How can an antibody engage a largely helical surface where charged side chains sit among greasy methionines and leucines? That is the problem posed by this site on a bacterial phage gp6-like head-tail connector protein.

Target sequence: MDELLKEFKARMKIYHSSEDDNLKMILAASKEEIQSLVGMFDLTEYPRGKELIFERGRYAYNDQLEYFYPNFQESILNISIDLMSAGEDNGN

Starting antibody Fv: VH: DVQLQESGPSLVKPSQTLSLTCSVTGDSITFGMWSWIRKFPGNRLEYMGYVVFLGNTYYNPSLKSRISITRDTSKNQYYLDLNSVTTEDTATYYCANEMLGYWGQGTLVTVSA VL: DIVLTQSPATLSVTPGNSVSLSCRASQSVDDDLHWYQQKSHESPRLLIKYASLSMSGIPSRFSGSGSGTDFTLSINSVETEDFGMYFCQQSQQNPLTFGGGTKLEIK

Computed backbone of the complex, before any changes:
Amino acid sequence: MDELLKEFKARMKIYHSSEDDNLKMILAASKEEIQSLVGMFDLTEYPRGKELIFERGRYAYNDQLEYFYPNFQESILNISIDLMSAGEDNGN
Amino acid sequence: DVQLQESGPSLVKPSQTLSLTCSVTGDSITFGMWSWIRKFPGNRLEYMGYVVFLGNTYYNPSLKSRISITRDTSKNQYYLDLNSVTTEDTATYYCANEMLGYWGQGTLVTVSA
Amino acid sequence: DIVLTQSPATLSVTPGNSVSLSCRASQSVDDDLHWYQQKSHESPRLLIKYASLSMSGIPSRFSGSGSGTDFTLSINSVETEDFGMYFCQQSQQNPLTFGGGTKLEIK
């Protein structure tokens, strides 16, 4: 979360720490939501999933969260399919 | 107000299949990570697996050949099947969306001849 | 699998005193480390997510810290309702794993 927060702040061009607790909550909620849609994944090995976490975080920060899912549902589906295929190869 | 409730037998014989149901009210199981977690005698917790969006599942490798997690979104229920049980499967079984803080009350399942 | 080692196994404390519970991971989990309380005959109660984020309704005397491999749950001025088991859990990678627990008991 600390590394994720640092990277998110850089992307959002936020150079102060006064919102850090709120941003951590936004990122935590974003990570949980994305993983609840596609399952657990390694952020370093699956950058498309990490990008979804950041995009949902950006939408939430800008009070536009109602537009996130409609705008990204194809990406979410594609990632779900990719992860399901990898799980079948590795786990069963 | 989300509530989870486990149901199923409290006694299962060795070599049989343990089957449990989690009934969820107050939220839809279509989205979310819906898990089965068990607590052995001696307070050891084991994460068994989950089901997520579109029914994708994950199973703990220690259980993968024996475990199946399924769901019925029309009933808002999800299920655990654990095949070929032994006395070592005696535990309290919880259904949970643990990252949201939602847990069932737990159900003790004893595997005994 | 990531092993979470909690210490001490049992911690005896007089109400009003402060305590710290330790959780150590066998490899880095970043801050994907969560704390649960479980009292006798109850389900686990999520206290802290992501090392330091308190859940709604959790008393402010509970706080979490750490990242990487070393994590601490602190309870400032322990109250009688705080006695019970405490577990850490990591969500960095599958399989999700729990620590062995710390029993907090009255001295």

Binder residues are marked HC (heavy chain) or LC (light chain), unmarked residues belong to the target, and numbering runs sequentially along each chain. Each mutant is compared with its parent, the best design so far. All structures are predicted, and the binding changes are a computational model's judgment of those interfaces, not measurements.

## Mutant 1

Problem: What happens when LC Tyr50Thr replaces an aromatic ring in CDR-L2 with a short, polar side chain?

Solution: The mutant ranks worse. The tyrosine lies against Met1, Ala28 and Glu32 and hydrogen-bonds to Glu32. Threonine keeps a hydroxyl but makes no lasting contact, probably for lack of reach.

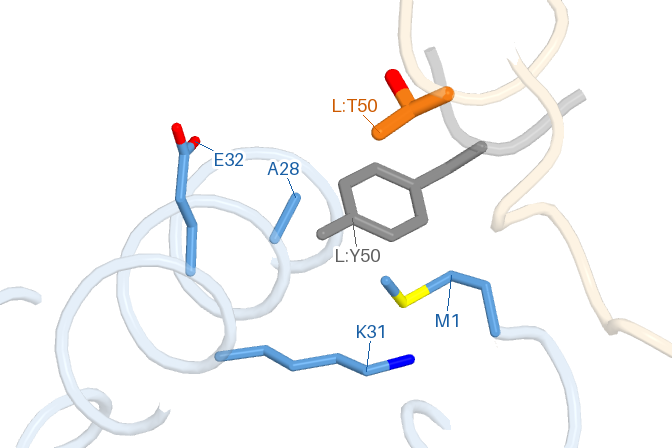
LC Tyr50Thr beside Met1, Ala28, Lys31 and Glu32, with the old side chain gray, the new one orange and target residues blue. These views use one predicted model apiece and draw its polar contacts as dashes; the text counts only contacts that most of the models share.

## Mutant 2

Problem: How does a purely hydrophobic replacement, LC Tyr50Val, fare?

Solution: It comes out behind in the prediction. Valine also loses all the tyrosine's contacts, suggesting that greasiness cannot substitute for size here.

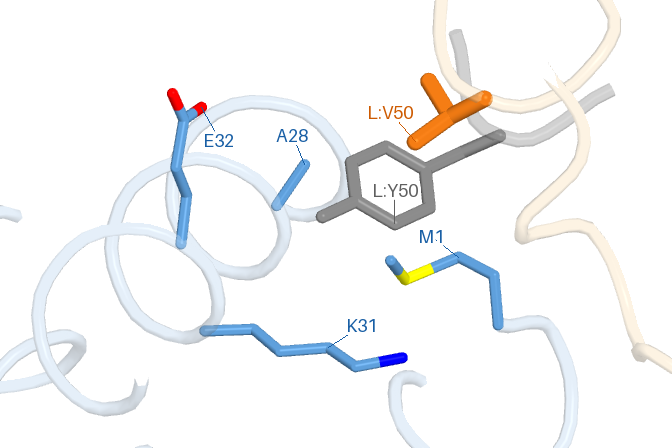
LC Tyr50Val beside Met1, Ala28, Lys31 and Glu32.

## Mutant 3

Problem: LC Asp31Thr removes a negative charge from CDR-L1. What follows?

Solution: It is predicted to boost binding, and this mutant becomes the parent. The aspartate hydrogen-bonds to the backbone of Met1 and Asp2 but sits near Asp2's negative charge. Threonine keeps those bonds and rests against Asp2, plausibly easing repulsion. Neighboring LC Asp30 gains contact with Met1 and a bond to Asp2's backbone, though it now approaches that charge itself.

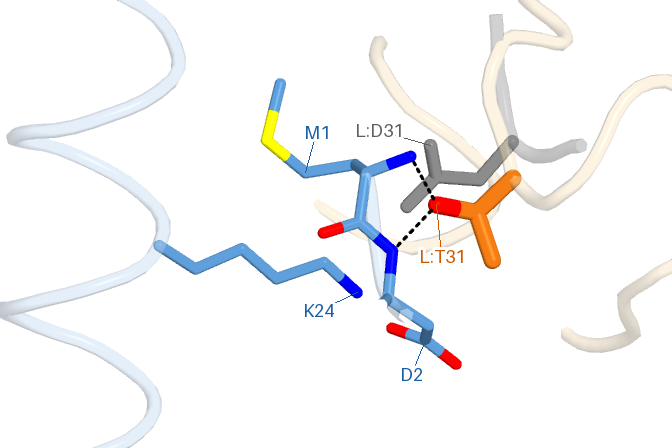
LC Asp31Thr with Met1, Asp2 and Lys24.

## Mutant 4

Problem: On this new parent, what does the small side chain of LC Tyr50Ser do?

Solution: The mutant ranks far worse. Serine holds none of the ring's contacts, and LC Asp30 loses its bond to Asp2. Again, a hydroxyl alone seems insufficient.

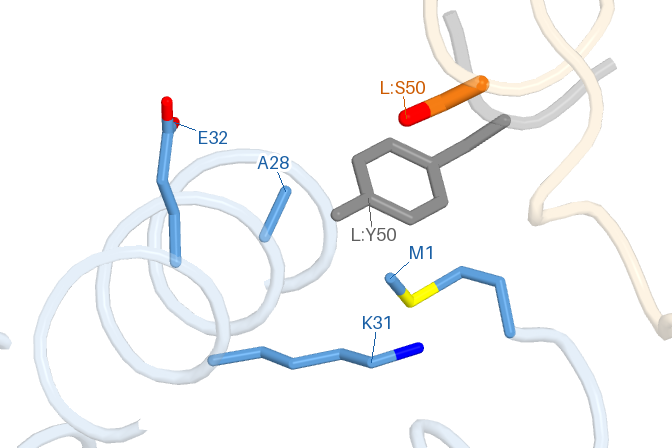
LC Tyr50Ser near Met1, Ala28, Lys31 and Glu32.

## Mutant 5

Problem: LC Thr31Gln lengthens this CDR-L1 side chain while keeping it neutral. Does length matter?

Solution: The mutant underperforms in silico. Glutamine touches Met1 but gives up threonine's backbone hydrogen bonds and its contact with Asp2. Neutrality apparently needs suitable geometry too.

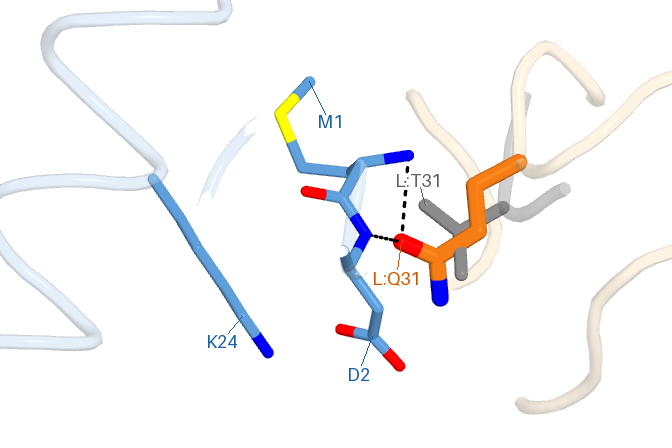
LC Thr31Gln with Met1, Asp2 and Lys24.

## Mutant 6

Problem: In CDR-H2, HC Tyr50Arg adds a charge and HC Leu54Ile moves a branch point. How does the pair fare?

Solution: It falls far behind in the prediction. The tyrosine covers Gly39 and Met40 and hydrogen-bonds to Met40's backbone, whereas arginine only grazes Met40. Both leucine and isoleucine merely brush Leu77 and Ser80, and HC Asn56 loses its bond to Ser80's backbone. Arginine looks the likelier cause, but neither mutation is tested alone.

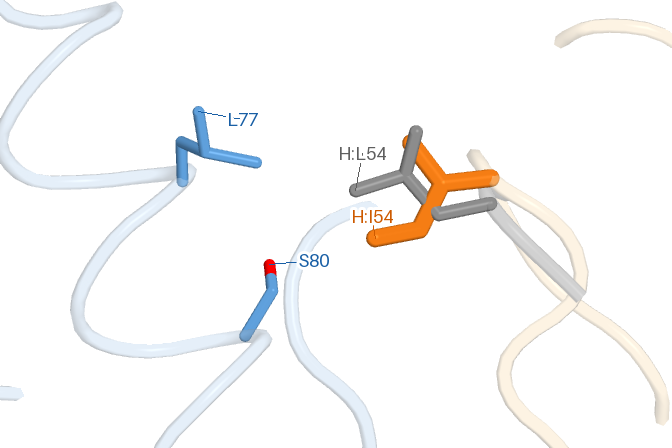
HC Leu54Ile beside Leu77 and Ser80.

## Mutant 7

Problem: What about a smaller ring in CDR-H2, through HC Tyr50His?

Solution: It ranks about level, so the parent stays. Histidine retains contact with Met40 but loses Gly39 and the hydrogen bond, while HC Met33 picks up Ser36. A ring against Met40 may matter more than the bond.

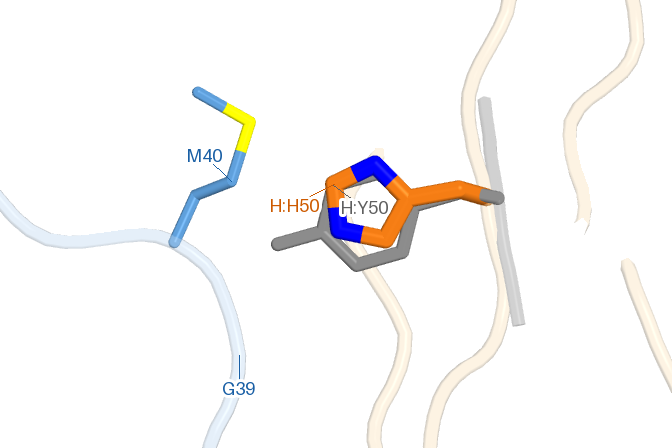
HC Tyr50His with Gly39 and Met40.

## Mutant 8

Problem: HC Val52Gly removes a small CDR-H2 side chain. What is the effect?

Solution: The mutant is far less likely to bind, by the model. Valine nestles against Ser36 and Gly39. Glycine might leave a gap or loosen the loop, but the mutant complex is too uncertain for its contacts to be read.

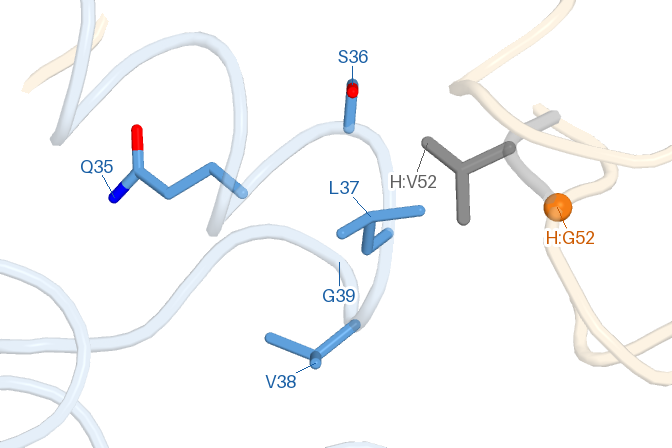
HC Val52Gly beside the stretch from Gln35 to Gly39.

## Mutant 9

Problem: What results from combining HC Met99Ala in CDR-H3 with LC Asp30Ile in CDR-L1?

Solution: The pair is predicted to diminish binding sharply. Methionine leans on Glu32, which alanine scarcely reaches. The aspartate hydrogen-bonds to the backbone of Met1, Asp2 and Glu3, while isoleucine only skims Met1. Either loss could contribute.

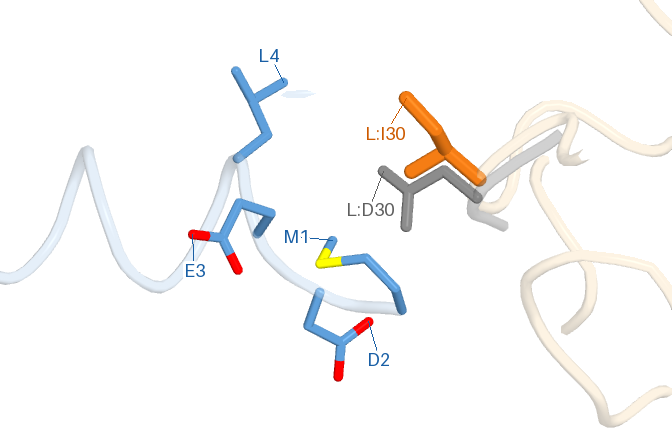
LC Asp30Ile with Met1, Asp2, Glu3 and Leu4.

## Mutant 10

Problem: LC Asp32Trp trades charge for a broad aromatic surface in CDR-L1. How does that trade turn out?

Solution: The mutant ranks worse. Tryptophan touches Met1, Leu4, Ala28 and Lys31, but forfeits a salt bridge to Lys31 and a hydrogen bond to Met1's backbone. LC Tyr50 also loses packing against Met1 and Glu32. The added surface apparently cannot repay these losses.

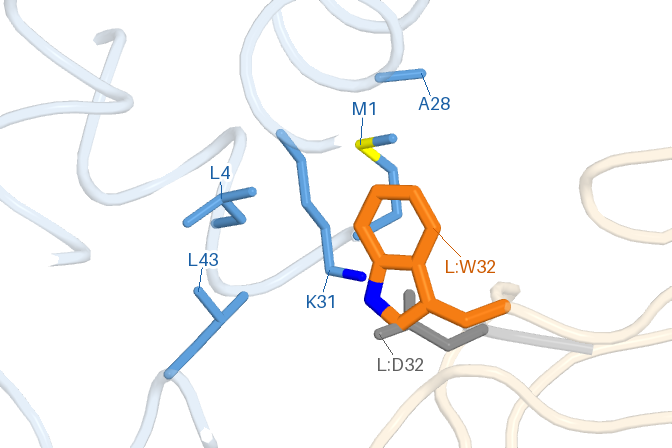
LC Asp32Trp among Met1, Leu4, Ala28 and Lys31.

## Mutant 11

Problem: Does adding a ring to CDR-L3 with LC Ser91Tyr change anything?

Solution: The prediction is essentially unchanged, and the parent is retained. Serine hardly meets Lys31 or Met40. Tyrosine settles against Met40, yet this added contact brings no evident advantage.

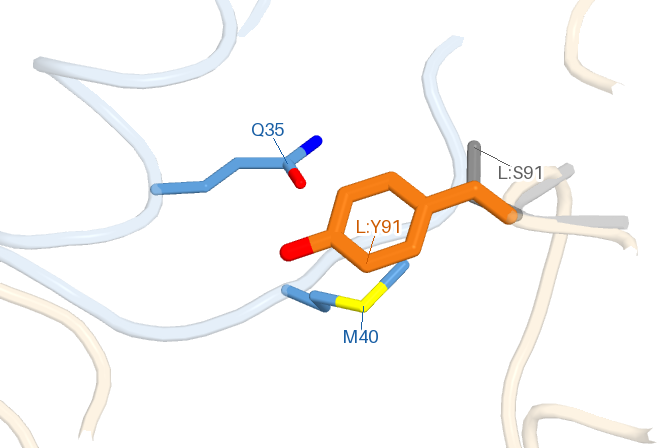
LC Ser91Tyr near Gln35 and Met40.

## Mutant 12

Problem: LC Asp30Thr and LC Tyr50Gln place neutral polar residues in CDR-L1 and CDR-L2. What do they do together?

Solution: They underperform badly in silico. Threonine loses the aspartate's hold on the target's N-terminal backbone. Glutamine keeps the tyrosine's contact with Met1, but not those with Ala28 or Glu32. This mutant cannot separate the two effects.

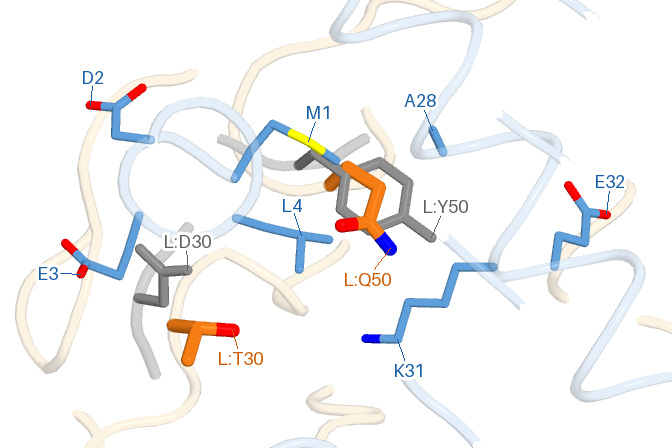
LC Asp30Thr and LC Tyr50Gln with Met1, Asp2, Glu3, Ala28 and Glu32.

## Mutant 13

Problem: LC Asn94Leu swaps a CDR-L3 amide for a similarly sized hydrocarbon. Which way does the prediction move?

Solution: The mutant comes out ahead and becomes the parent. Both residues lie against Met40, so the contacts alone do not explain the gain. Leucine may simply be a better partner for that nonpolar side chain.

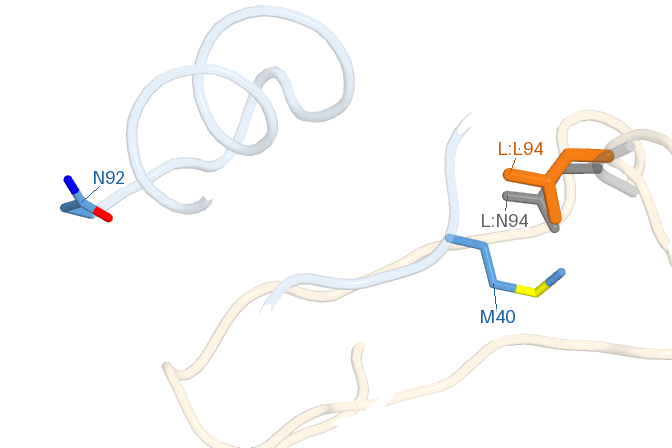
LC Asn94Leu beside Met40 and Asn92.

## Mutant 14

Problem: What does LC Asp30Thr do by itself on this parent?

Solution: It is predicted to diminish binding. Backbone hydrogen bonds to Met1, Asp2 and Glu3 give way to a glancing touch on Met1, and LC Asp32 loses its bond to Met1. Those bonds seem to outweigh the aspartate's repulsion from Asp2.

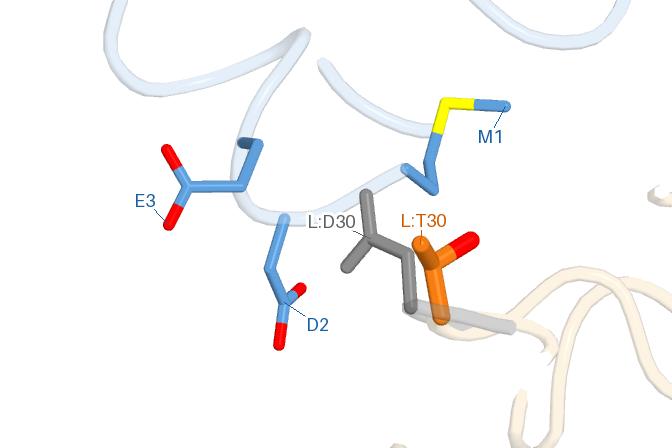
LC Asp30Thr with Met1, Asp2 and Glu3.

## Mutant 15

Problem: How do HC Met99Asn in CDR-H3 and LC Leu96Met in CDR-L3 fare together?

Solution: They roughly tie with the parent in silico and are not kept. Asparagine preserves contact with Glu32 and adds a hydrogen bond to it, while the new methionine meets Met40 as the leucine does. Each change may be neutral, or they may offset one another.

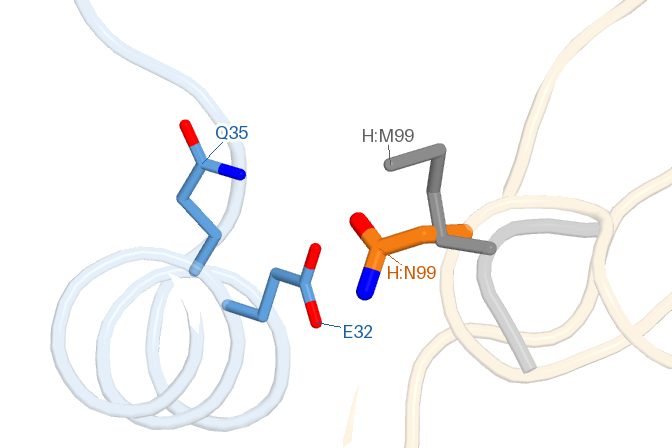
HC Met99Asn near Glu32 and Gln35.

## Mutant 16

Problem: What comes of two hydrophobic swaps, HC Phe31Ile in CDR-H1 and LC Leu53Met in CDR-L2?

Solution: The mutant is more likely to bind, by the model, and both mutations are kept. Neither the parent's phenylalanine nor the isoleucine contacts the target consistently. In CDR-L2, contact shifts from Met25 to Lys24, whose long carbon chain may suit flexible methionine. Neither mutation can be credited alone.

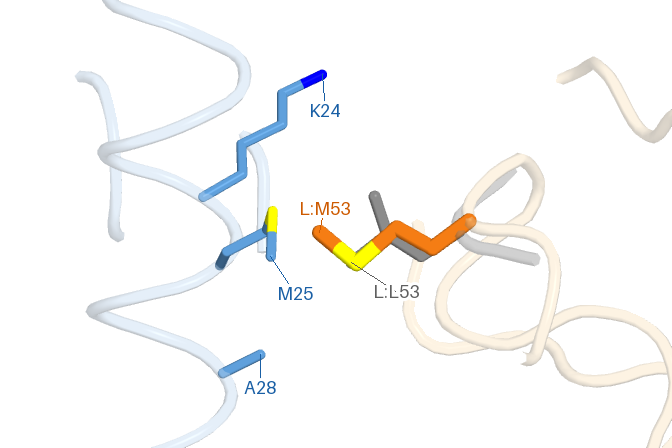
LC Leu53Met with Lys24, Met25 and Ala28.

## The resulting design

Mutant 16 is the best design overall and ranks far better than the start. It carries LC Asp31Thr, LC Leu53Met, LC Asn94Leu and HC Phe31Ile, and its interface is predicted with confidence.

Final sequence: VH: DVQLQESGPSLVKPSQTLSLTCSVTGDSITIGMWSWIRKFPGNRLEYMGYVVFLGNTYYNPSLKSRISITRDTSKNQYYLDLNSVTTEDTATYYCANEMLGYWGQGTLVTVSA VL: DIVLTQSPATLSVTPGNSVSLSCRASQSVDTDLHWYQQKSHESPRLLIKYASMSMSGIPSRFSGSGSGTDFTLSINSVETEDFGMYFCQQSQQLPLTFGGGTKLEIK

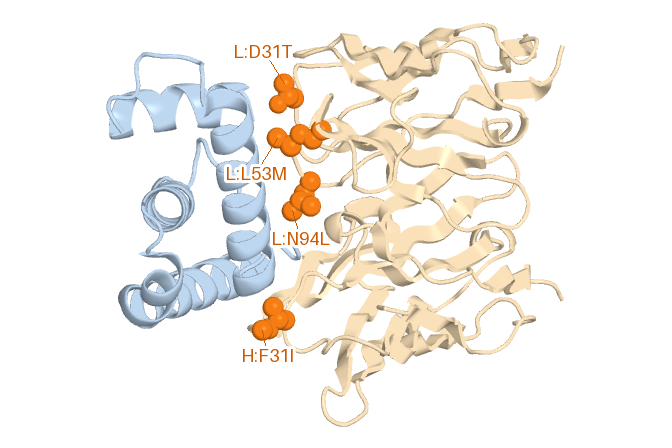
The whole final complex, with the target pale blue, the binder pale orange and side chains that differ from the start as orange spheres.

## What this target wants

At the target's N-terminus, the predictions favor short side chains that hydrogen-bond to backbone: charged LC Asp30 beside neutral LC Thr31. On the nearby helix, they favor LC Asp32 paired with Lys31 and the ring of LC Tyr50 reaching Ala28 and Glu32. LC Lys49 also forms a salt bridge with Glu32, though no mutant tests it.

Around Met40, the model prefers nonpolar company such as LC Leu94, and accepts either tyrosine or histidine at HC position 50. HC Val52 supplies a compact hydrophobic contact along Ser36 to Gly39, with HC Phe53, HC Leu54 and HC Asn56 hydrogen-bonding to nearby target backbone.

The predictions argue against shrinking LC Tyr50, stripping HC Val52 to glycine, lengthening LC Thr31 to glutamine or trading the Lys31 salt bridge for bulk. They also caution against removing an acid merely because another lies nearby, without first checking which hydrogen bonds would go with it.